The binder covers a patch of strands and adjoining loops on the ecdysteroid-regulated 16 kDa protein-like from Montipora, where lysines and acidic residues surround hydrophobic side chains. All structures and binding effects here are computed estimates awaiting experimental confirmation.

Target: MLVKQFALITSAFLAVNLYTAVGIHVHYRNCSSAKPFLADVAYVDVSCPKEPCILRKGTTVSCSIAFIPKKDISRGKLEIYGVLSHFAVPFLKMDACQGHNVHCPMKAGVQSLLKVKMEVKKVYPSLQVLVQLDLRNQLNELVFCVQFPARISQSAFQPQDYHLSDIQMEQ

Starting antibody Fv: VH: EVQLVESGGGLVKPGGSLKLSCAASGFTISDYSMSWVRQTPEKRLELVAHIHQGVDYYYYPDTVKGRFTISRDNAKNTLYLQMSSLKSEDTAMYYCTRTDSKRNVFEYWGQGTTLTVSS VL: DIVMTQSHKFMSTSVGDRVSITCKASQDVRNYLAWYQQRPGQSPKLLIYSASSRFTGVPDRFTGSGSGTDFTFTISSVQAEDLAVYYCQQDDWEPYTFGGGTKLEIK

Predicted complex (target, then binder):
Amino acid sequence: MLVKQFALITSAFLAVNLYTAVGIHVHYRNCSSAKPFLADVAYVDVSCPKEPCILRKGTTVSCSIAFIPKKDISRGKLEIYGVLSHFAVPFLKMDACQGHNVHCPMKAGVQSLLKVKMEVKKVYPSLQVLVQLDLRNQLNELVFCVQFPARISQSAFQPQDYHLSDIQMEQ
Amino acid sequence: EVQLVESGGGLVKPGGSLKLSCAASGFTISDYSMSWVRQTPEKRLELVAHIHQGVDYYYYPDTVKGRFTISRDNAKNTLYLQMSSLKSEDTAMYYCTRTDSKRNVFEYWGQGTTLTVSS
Amino acid sequence: DIVMTQSHKFMSTSVGDRVSITCKASQDVRNYLAWYQQRPGQSPKLLIYSASSRFTGVPDRFTGSGSGTDFTFTISSVQAEDLAVYYCQQDDWEPYTFGGGTKLEIK
Repeated sequence: MLVKQFALITSAFLAVNLYTAVGIHVHYRNCSSAKPFLADVAYVDVSCPKEPCILRKGTTVSCSIAFIPKKDISRGKLEIYGVLSHFAVPFLKMDACQGHNVHCPMKAGVQSLLKVKMEVKKVYPSLQVLVQLDLRNQLNELVFCVQFPARISQSAFQPQDYHLSDIQMEQ
Repeated sequence: EVQLVESGGGLVKPGGSLKLSCAASGFTISDYSMSWVRQTPEKRLELVAHIHQGVDYYYYPDTVKGRFTISRDNAKNTLYLQMSSLKSEDTAMYYCTRTDSKRNVFEYWGQGTTLTVSS
Repeated sequence: DIVMTQSHKFMSTSVGDRVSITCKASQDVRNYLAWYQQRPGQSPKLLIYSASSRFTGVPDRFTGSGSGTDFTFTISSVQAEDLAVYYCQQDDWEPYTFGGGTKLEIK
């Protein structure tokens, strides 16, 4: 009896701690492109507990893209957009080779894991957005371009907007 | 009104260190990308450090990488440039600039502060 | 690093003239090209971004054009206060690099 109670309390503490540390593979799609991409994307990870990702204002979101380049990449440029129904709003454009867990040149045929953090600013509108990340090589050619849906929110959940069925649903 | 006021320039011997400050007003520094741009005595303009908005991602050209560090204190609304292992070719006017990450252009510039590296 | 070349270091003109300043990038920078004015004793000022868009408060006489590697900055009717050095700058690739500048002198 006491052993069962101790085990239940311990499991509850572990479950809470595990929930705060988890990222997931998200369902993503490739951007529309007239030319083939110059990498095979293996997965996209996002630091959200479930899909669709709810991006809480004032927090930082981590994203990782695992990909295999088809050609050597001597220089890389990472571009991040929020895509709305009619247009793309640029967030960031930066050198992919500094601070993103990759080293240039990236060799063809070798898997790379690109990592990026994004602050969800309080000034962002609360809306549904398609997050787009692309990588361009030294010739401004697209290496990859991936999109996944997200919702920018003041809070991950509000008491009135939150149902137990919504929490328990899996993607 | 956007204002950027640099300070901390001076005369330093080769191998020395100096920290520049940039007091920003009229905007919240953490909402923008920020840069240090220098103008040499030959009037050439060069980016020396860049910090991206949102999270602290940094860029340094190879000429200063490992010697210069850009940072900001959001509570003081102040940008810094820590410089070490200074060389005579670091002699320049140093400008604090506000950049827009979308365009990565230098929208607003301070008045500059002068660094002279001389024996 | 992307090298930005302004082939003319100096240009002389008269008030009311049309003048054009060129800038060439060593590789494609799309339309990510800006123009700055630096009057004597002043800090640089942004005039044009995205190759052809005027920054806030910039007079209509200042225009920009081009894409890819070849860019042009034009003053349609030079004023006396346009005595300055003009710099191009690409913002497609870090480090964001500047041209060497073109000094406009008024006769």

Numbering is sequential along each chain. Each round mutates the template, the best design so far.

## Round 1

With aspartate in place of light-chain Gln27 and asparagine in place of light-chain Trp93, one would expect much weaker binding. Gln27 is peripheral, but Trp93 lies against target Arg75–Lys77, Asn137, Gln138 and Asn140. Asparagine probably cannot cover that surface, though the variant has no reliable pose.

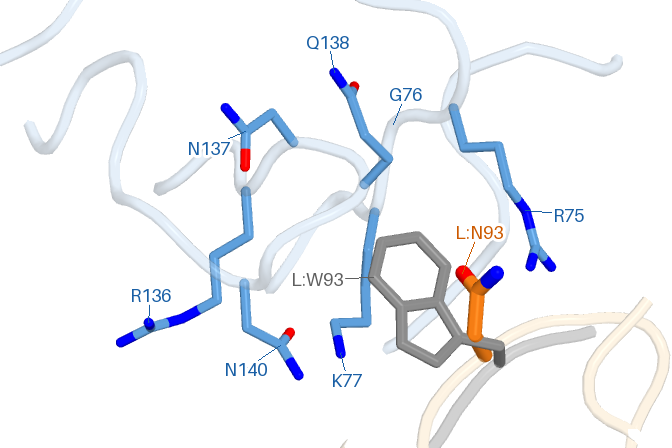
Asparagine in place of light-chain Trp93, overlaid on the template's pose near target Arg75–Lys77, with the old side chain gray, the new orange and target residues blue. Only one of the repeated predictions is pictured each time, with dashes for its possible hydrogen bonds; a bond that most other predictions lack is treated as absent in the text.

## Round 2

Phenylalanine in place of heavy-chain Gly54, with histidine in place of light-chain Asp92, is predicted to weaken binding sharply. The pose is uncertain. Histidine gives up Asp92's salt bridge to target Lys77, while phenylalanine may crowd target Glu119 and Lys121.

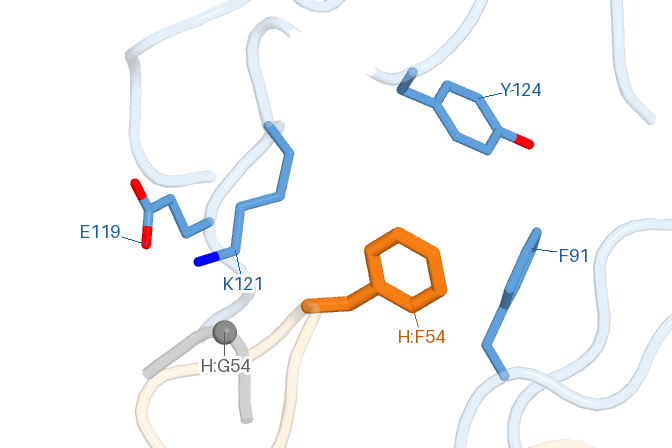
Phenylalanine in place of heavy-chain Gly54, near target Glu119 and Lys121.

## Round 3

Tyrosine in place of heavy-chain Gly54 and valine in place of heavy-chain Lys102 likely make a looser binder. Tyrosine gains packing against target Phe91, Leu92, Lys121 and Tyr124, and valine adds Phe91 to the existing Pro90 contact. However, heavy-chain Gln53 and Tyr57 lose hydrogen bonds to the target backbone, suggesting that the bulk displaces its neighbours.

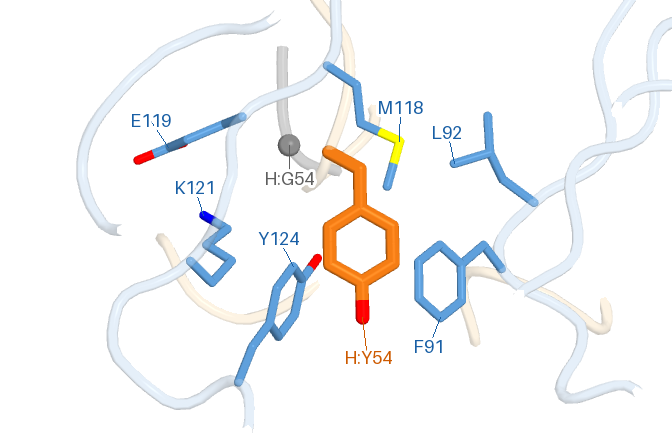
Tyrosine in place of heavy-chain Gly54, near target Phe91, Leu92 and Tyr124.

## Round 4

The variant with serine in place of heavy-chain Gly54 and leucine in place of heavy-chain Asn104 is modelled as binding far less tightly. Both original residues only graze the target, Asn104 at Lys93. With no dependable pose, the contacts leave this unexplained.

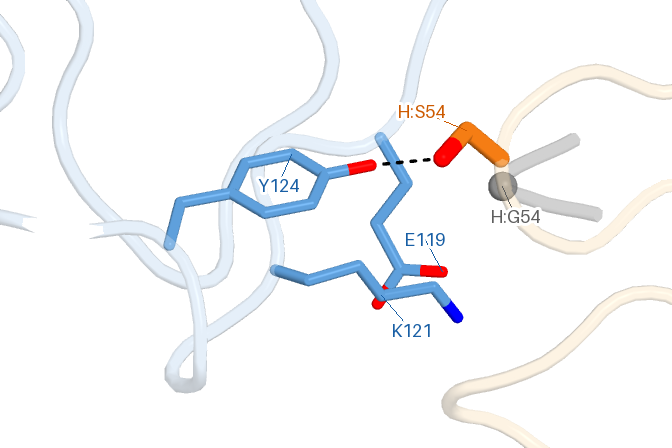
Serine in place of heavy-chain Gly54, near target Glu119 and Lys121.

## Round 5

Introduced together, arginine in place of heavy-chain Ser30 and leucine in place of heavy-chain Tyr59 are a predicted improvement. Arginine keeps the backbone hydrogen bond to target Lys121, despite their like charges, and adds a salt bridge to Glu119. Leucine gives up Tyr59's packing against target Asp95 and Gln98. Nearby hydrogen bonds rearrange, with heavy-chain Gly54 now pairing with the backbone of target Glu119. Both mutations enter the template.

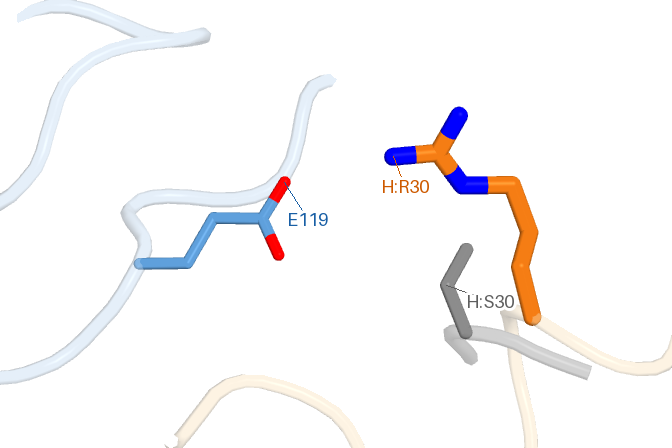
Arginine in place of heavy-chain Ser30, near target Glu119.

## Round 6

With tyrosine in place of heavy-chain Val55 and tryptophan in place of light-chain Tyr32, one would expect a much looser complex. Valine sits against hydrophobic target Leu92 and Met118, whereas tyrosine merely brushes Glu119, perhaps too large for the same spot. Tryptophan preserves Tyr32's packing against target Lys93.

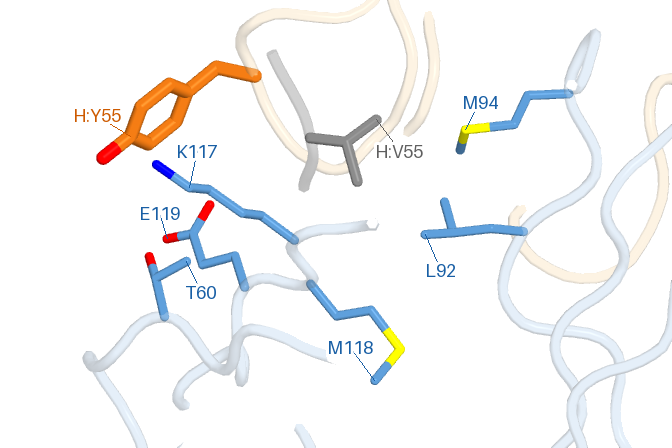
Tyrosine in place of heavy-chain Val55, near target Leu92, Met118 and Glu119.

## Round 7

Alanine in place of heavy-chain Gly54, with glycine in place of heavy-chain Lys102, is computed to strengthen binding. Alanine keeps the backbone pairing with target Glu119 and adds a small contact with Met118. Glycine sheds the packing against target Pro90, but removing a positive charge near this lysine-rich surface may help. Both are carried forward.

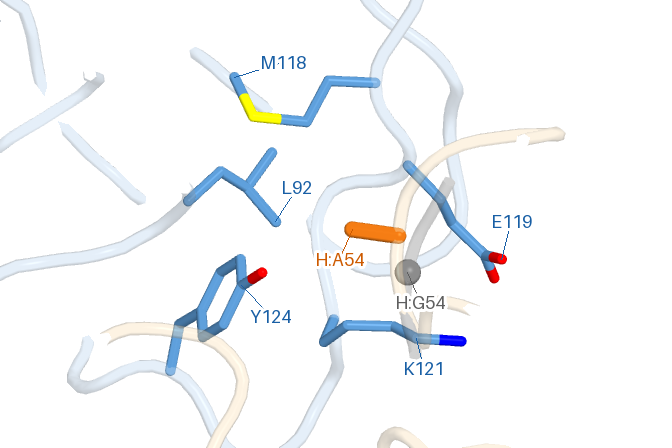
Alanine in place of heavy-chain Gly54, near target Met118 and Glu119.

## Round 8

Tryptophan in place of heavy-chain Tyr57 and threonine in place of light-chain Asp91 likely loosen binding greatly, and no clear pose emerges. Tyr57 rests against target Met94, Gln98 and His100 and hydrogen-bonds to the Asp95 backbone, a fit that a larger ring without a hydroxyl may miss. Asp91's backbone bond to target Lys93 could also be disturbed.

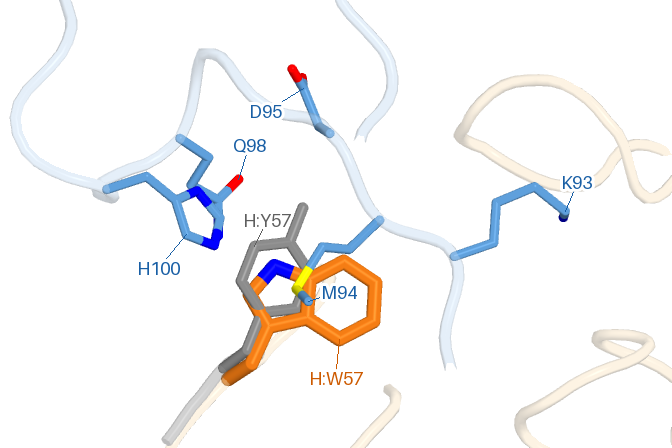
Tryptophan in place of heavy-chain Tyr57, overlaid on the template's pose near target Met94, Asp95 and His100.

## Round 9

The variant with lysine in place of heavy-chain His52 and aspartate in place of heavy-chain Asn104 is predicted to bind more tightly. Both original residues make only marginal contact. Lysine lies along target Leu92 and hydrogen-bonds to the Lys93 backbone, while aspartate forms a salt bridge with the Lys93 side chain. Engaging that residue from two directions plausibly explains the gain, and both mutations join the template.

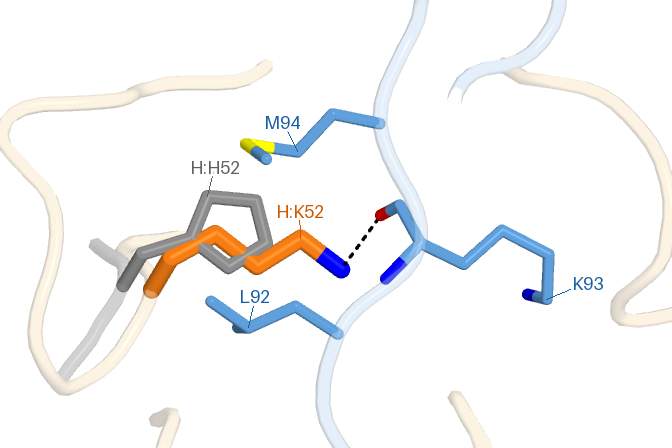
Lysine in place of heavy-chain His52, near target Leu92 and Lys93.

## Round 10

Glutamine in place of light-chain Asp91 and arginine in place of light-chain Glu94 are a large predicted setback, with no trustworthy pose. In the template, Asp91 hydrogen-bonds to target Lys93, and Glu94 to Arg75 and Asp95. The mutations remove negative charge and add positive charge near basic target residues, which may cause repulsion.

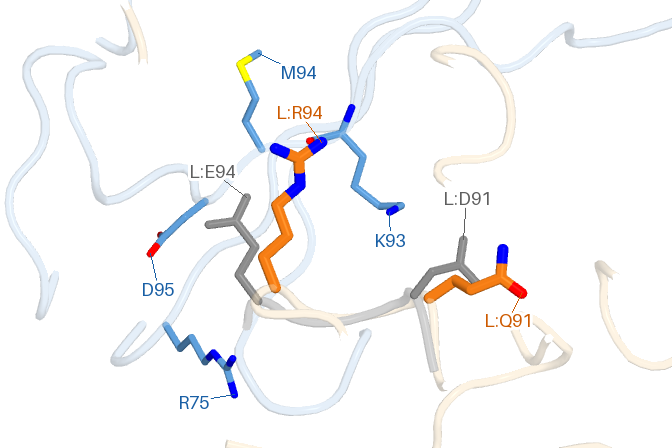
Glutamine and arginine in place of light-chain Asp91 and Glu94, overlaid on the template's pose near target Arg75, Lys93 and Asp95.

## Round 11

With phenylalanine in place of both heavy-chain Gly102 and light-chain Trp93, one would expect far weaker binding. The pose is unresolved. One ring may crowd target Pro90 and Phe91, and the other may be too small to span the loops tryptophan covers, echoing round 1.

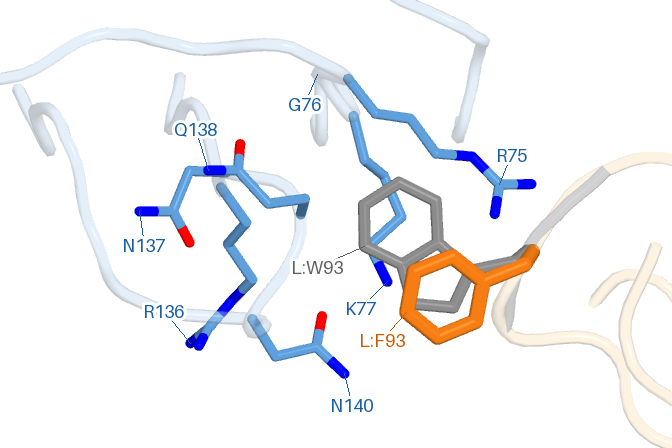
Phenylalanine in place of light-chain Trp93, overlaid on the template's pose near target Arg75–Lys77 and Gln138.

## Round 12

Glutamate in place of light-chain Asp28, with tryptophan in place of light-chain Glu94, is computed to weaken binding. The longer glutamate loses the hydrogen bond to target Asn140. Tryptophan keeps the backbone bond to target Arg75 and removes a like-charge pairing with Asp95, but forfeits the hydrogen bond to Asp95's backbone.

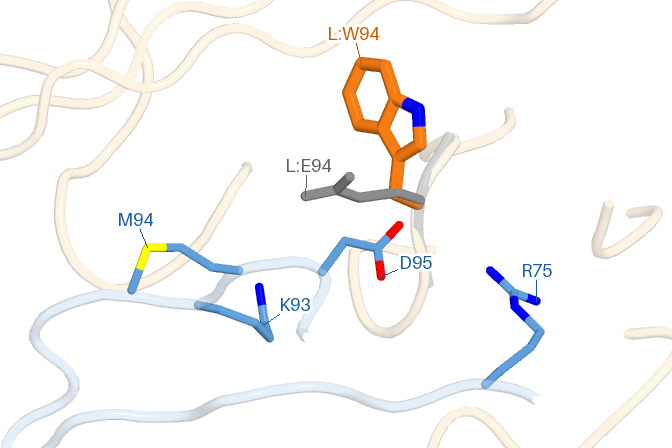
Tryptophan in place of light-chain Glu94, near target Arg75 and Asp95.

## Round 13

Threonine in place of heavy-chain Asp31 and arginine in place of heavy-chain Tyr57 likely make a much looser binder, whose pose is in doubt. Threonine cannot reproduce Asp31's salt bridge to target Lys121, and arginine removes the ring that rests against Met94 and His100. Either loss could matter.

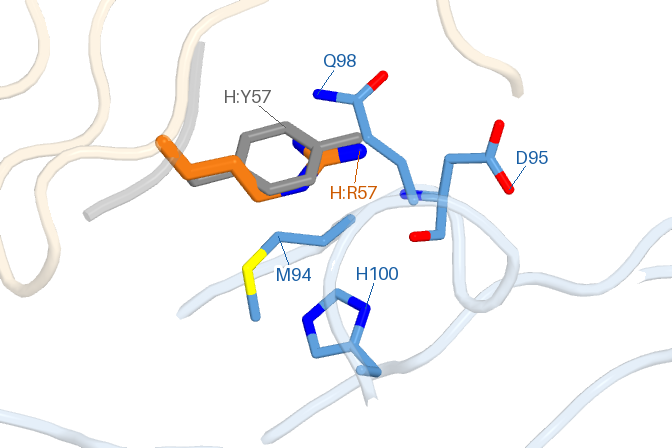
Arginine in place of heavy-chain Tyr57, overlaid on the template's pose near target Met94 and His100.

## Round 14

The variant with serine in place of heavy-chain Arg30 and phenylalanine in place of light-chain Tyr96 is predicted to bind about as tightly as the template, which stays unchanged. Serine keeps the backbone bond to target Lys121 but loses the Glu119 salt bridge, and either ring at position 96 only skims target Lys93. The bridge therefore seems dispensable here, perhaps offset by repulsion from Lys121.

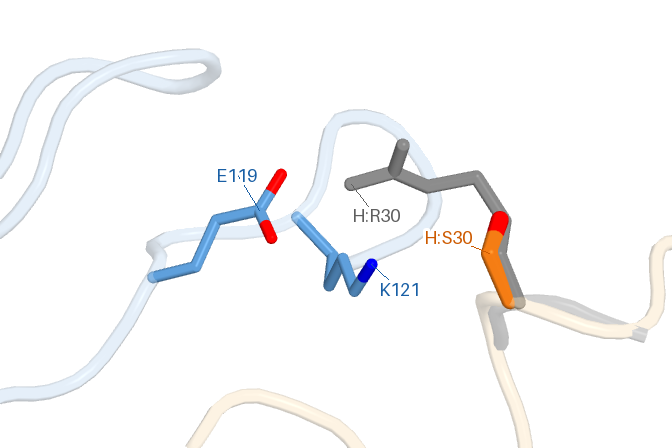
Serine in place of heavy-chain Arg30, near target Glu119 and Lys121.

## Round 15

Serine in place of heavy-chain Ala54 and asparagine in place of heavy-chain Asp104 are a predicted setback. Serine retains the backbone pairing with target Glu119 and adds packing there and at Lys121. Asparagine loses the salt bridge to target Lys93, a plausible cause, although heavy-chain Lys52 also slips off target Leu92.

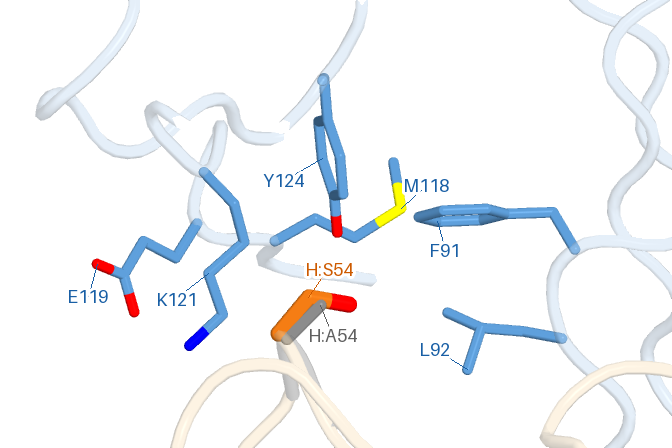
Serine in place of heavy-chain Ala54, near target Glu119 and Lys121.

## Round 16

With phenylalanine in place of light-chain Glu94 and aspartate in place of light-chain Tyr96, one would expect weaker binding. Like tryptophan in round 12, phenylalanine keeps the bond to target Arg75 but loses the one to Asp95. Aspartate makes no lasting contact, even with nearby target Lys93.

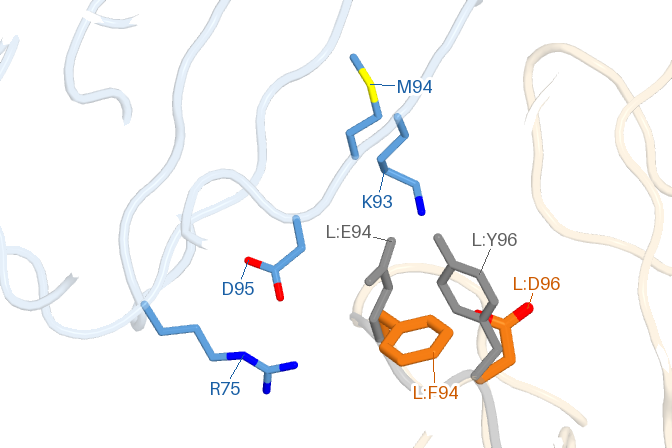
Phenylalanine and aspartate in place of light-chain Glu94 and Tyr96, near target Arg75, Lys93 and Asp95.

## What the predictions favor

The best design comes from round 9 and carries heavy-chain Arg30, Lys52, Ala54, Leu59, Gly102 and Asp104. It has a confidently modelled interface and far stronger predicted binding than the start.

Final design: VH: EVQLVESGGGLVKPGGSLKLSCAASGFTIRDYSMSWVRQTPEKRLELVAHIKQAVDYYLYPDTVKGRFTISRDNAKNTLYLQMSSLKSEDTAMYYCTRTDSGRDVFEYWGQGTTLTVSS VL: DIVMTQSHKFMSTSVGDRVSITCKASQDVRNYLAWYQQRPGQSPKLLIYSASSRFTGVPDRFTGSGSGTDFTFTISSVQAEDLAVYYCQQDDWEPYTFGGGTKLEIK

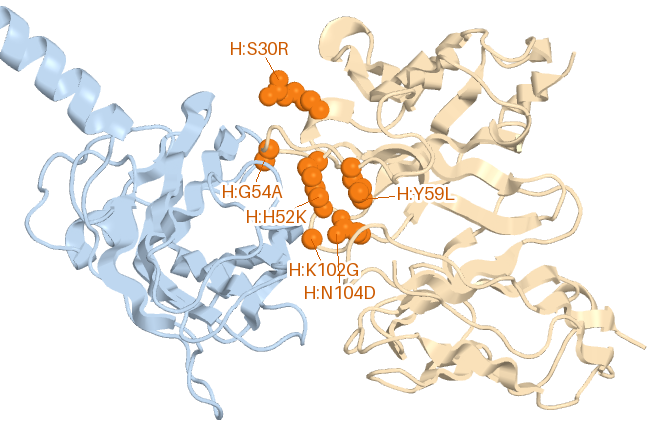
The final complex, with the target pale blue, the binder pale orange and side chains that differ from the start as orange spheres.

Because mutations come in pairs, individual roles remain inferences. The predictions favor acidic partners for the target's lysines: heavy-chain Asp104 for Lys93, heavy-chain Asp31 for Lys121 and light-chain Asp92 for Lys77. They also favor hydrogen bonds from heavy-chain Lys52 and light-chain Glu94 to the target backbone, and from light-chain Asp28 to target Asn140.

Packing relies on the broad ring of light-chain Trp93 across the target loops, heavy-chain Tyr57 against target Met94 and His100, and compact heavy-chain Val55 against target Leu92 and Met118. Alanine suits heavy-chain position 54 and glycine suits 102. The changes to avoid are aromatic bulk at heavy-chain 54, 55 or 102, replacement of heavy-chain Tyr57 or light-chain Trp93, and loss of the acidic residues in the light-chain 91–94 stretch.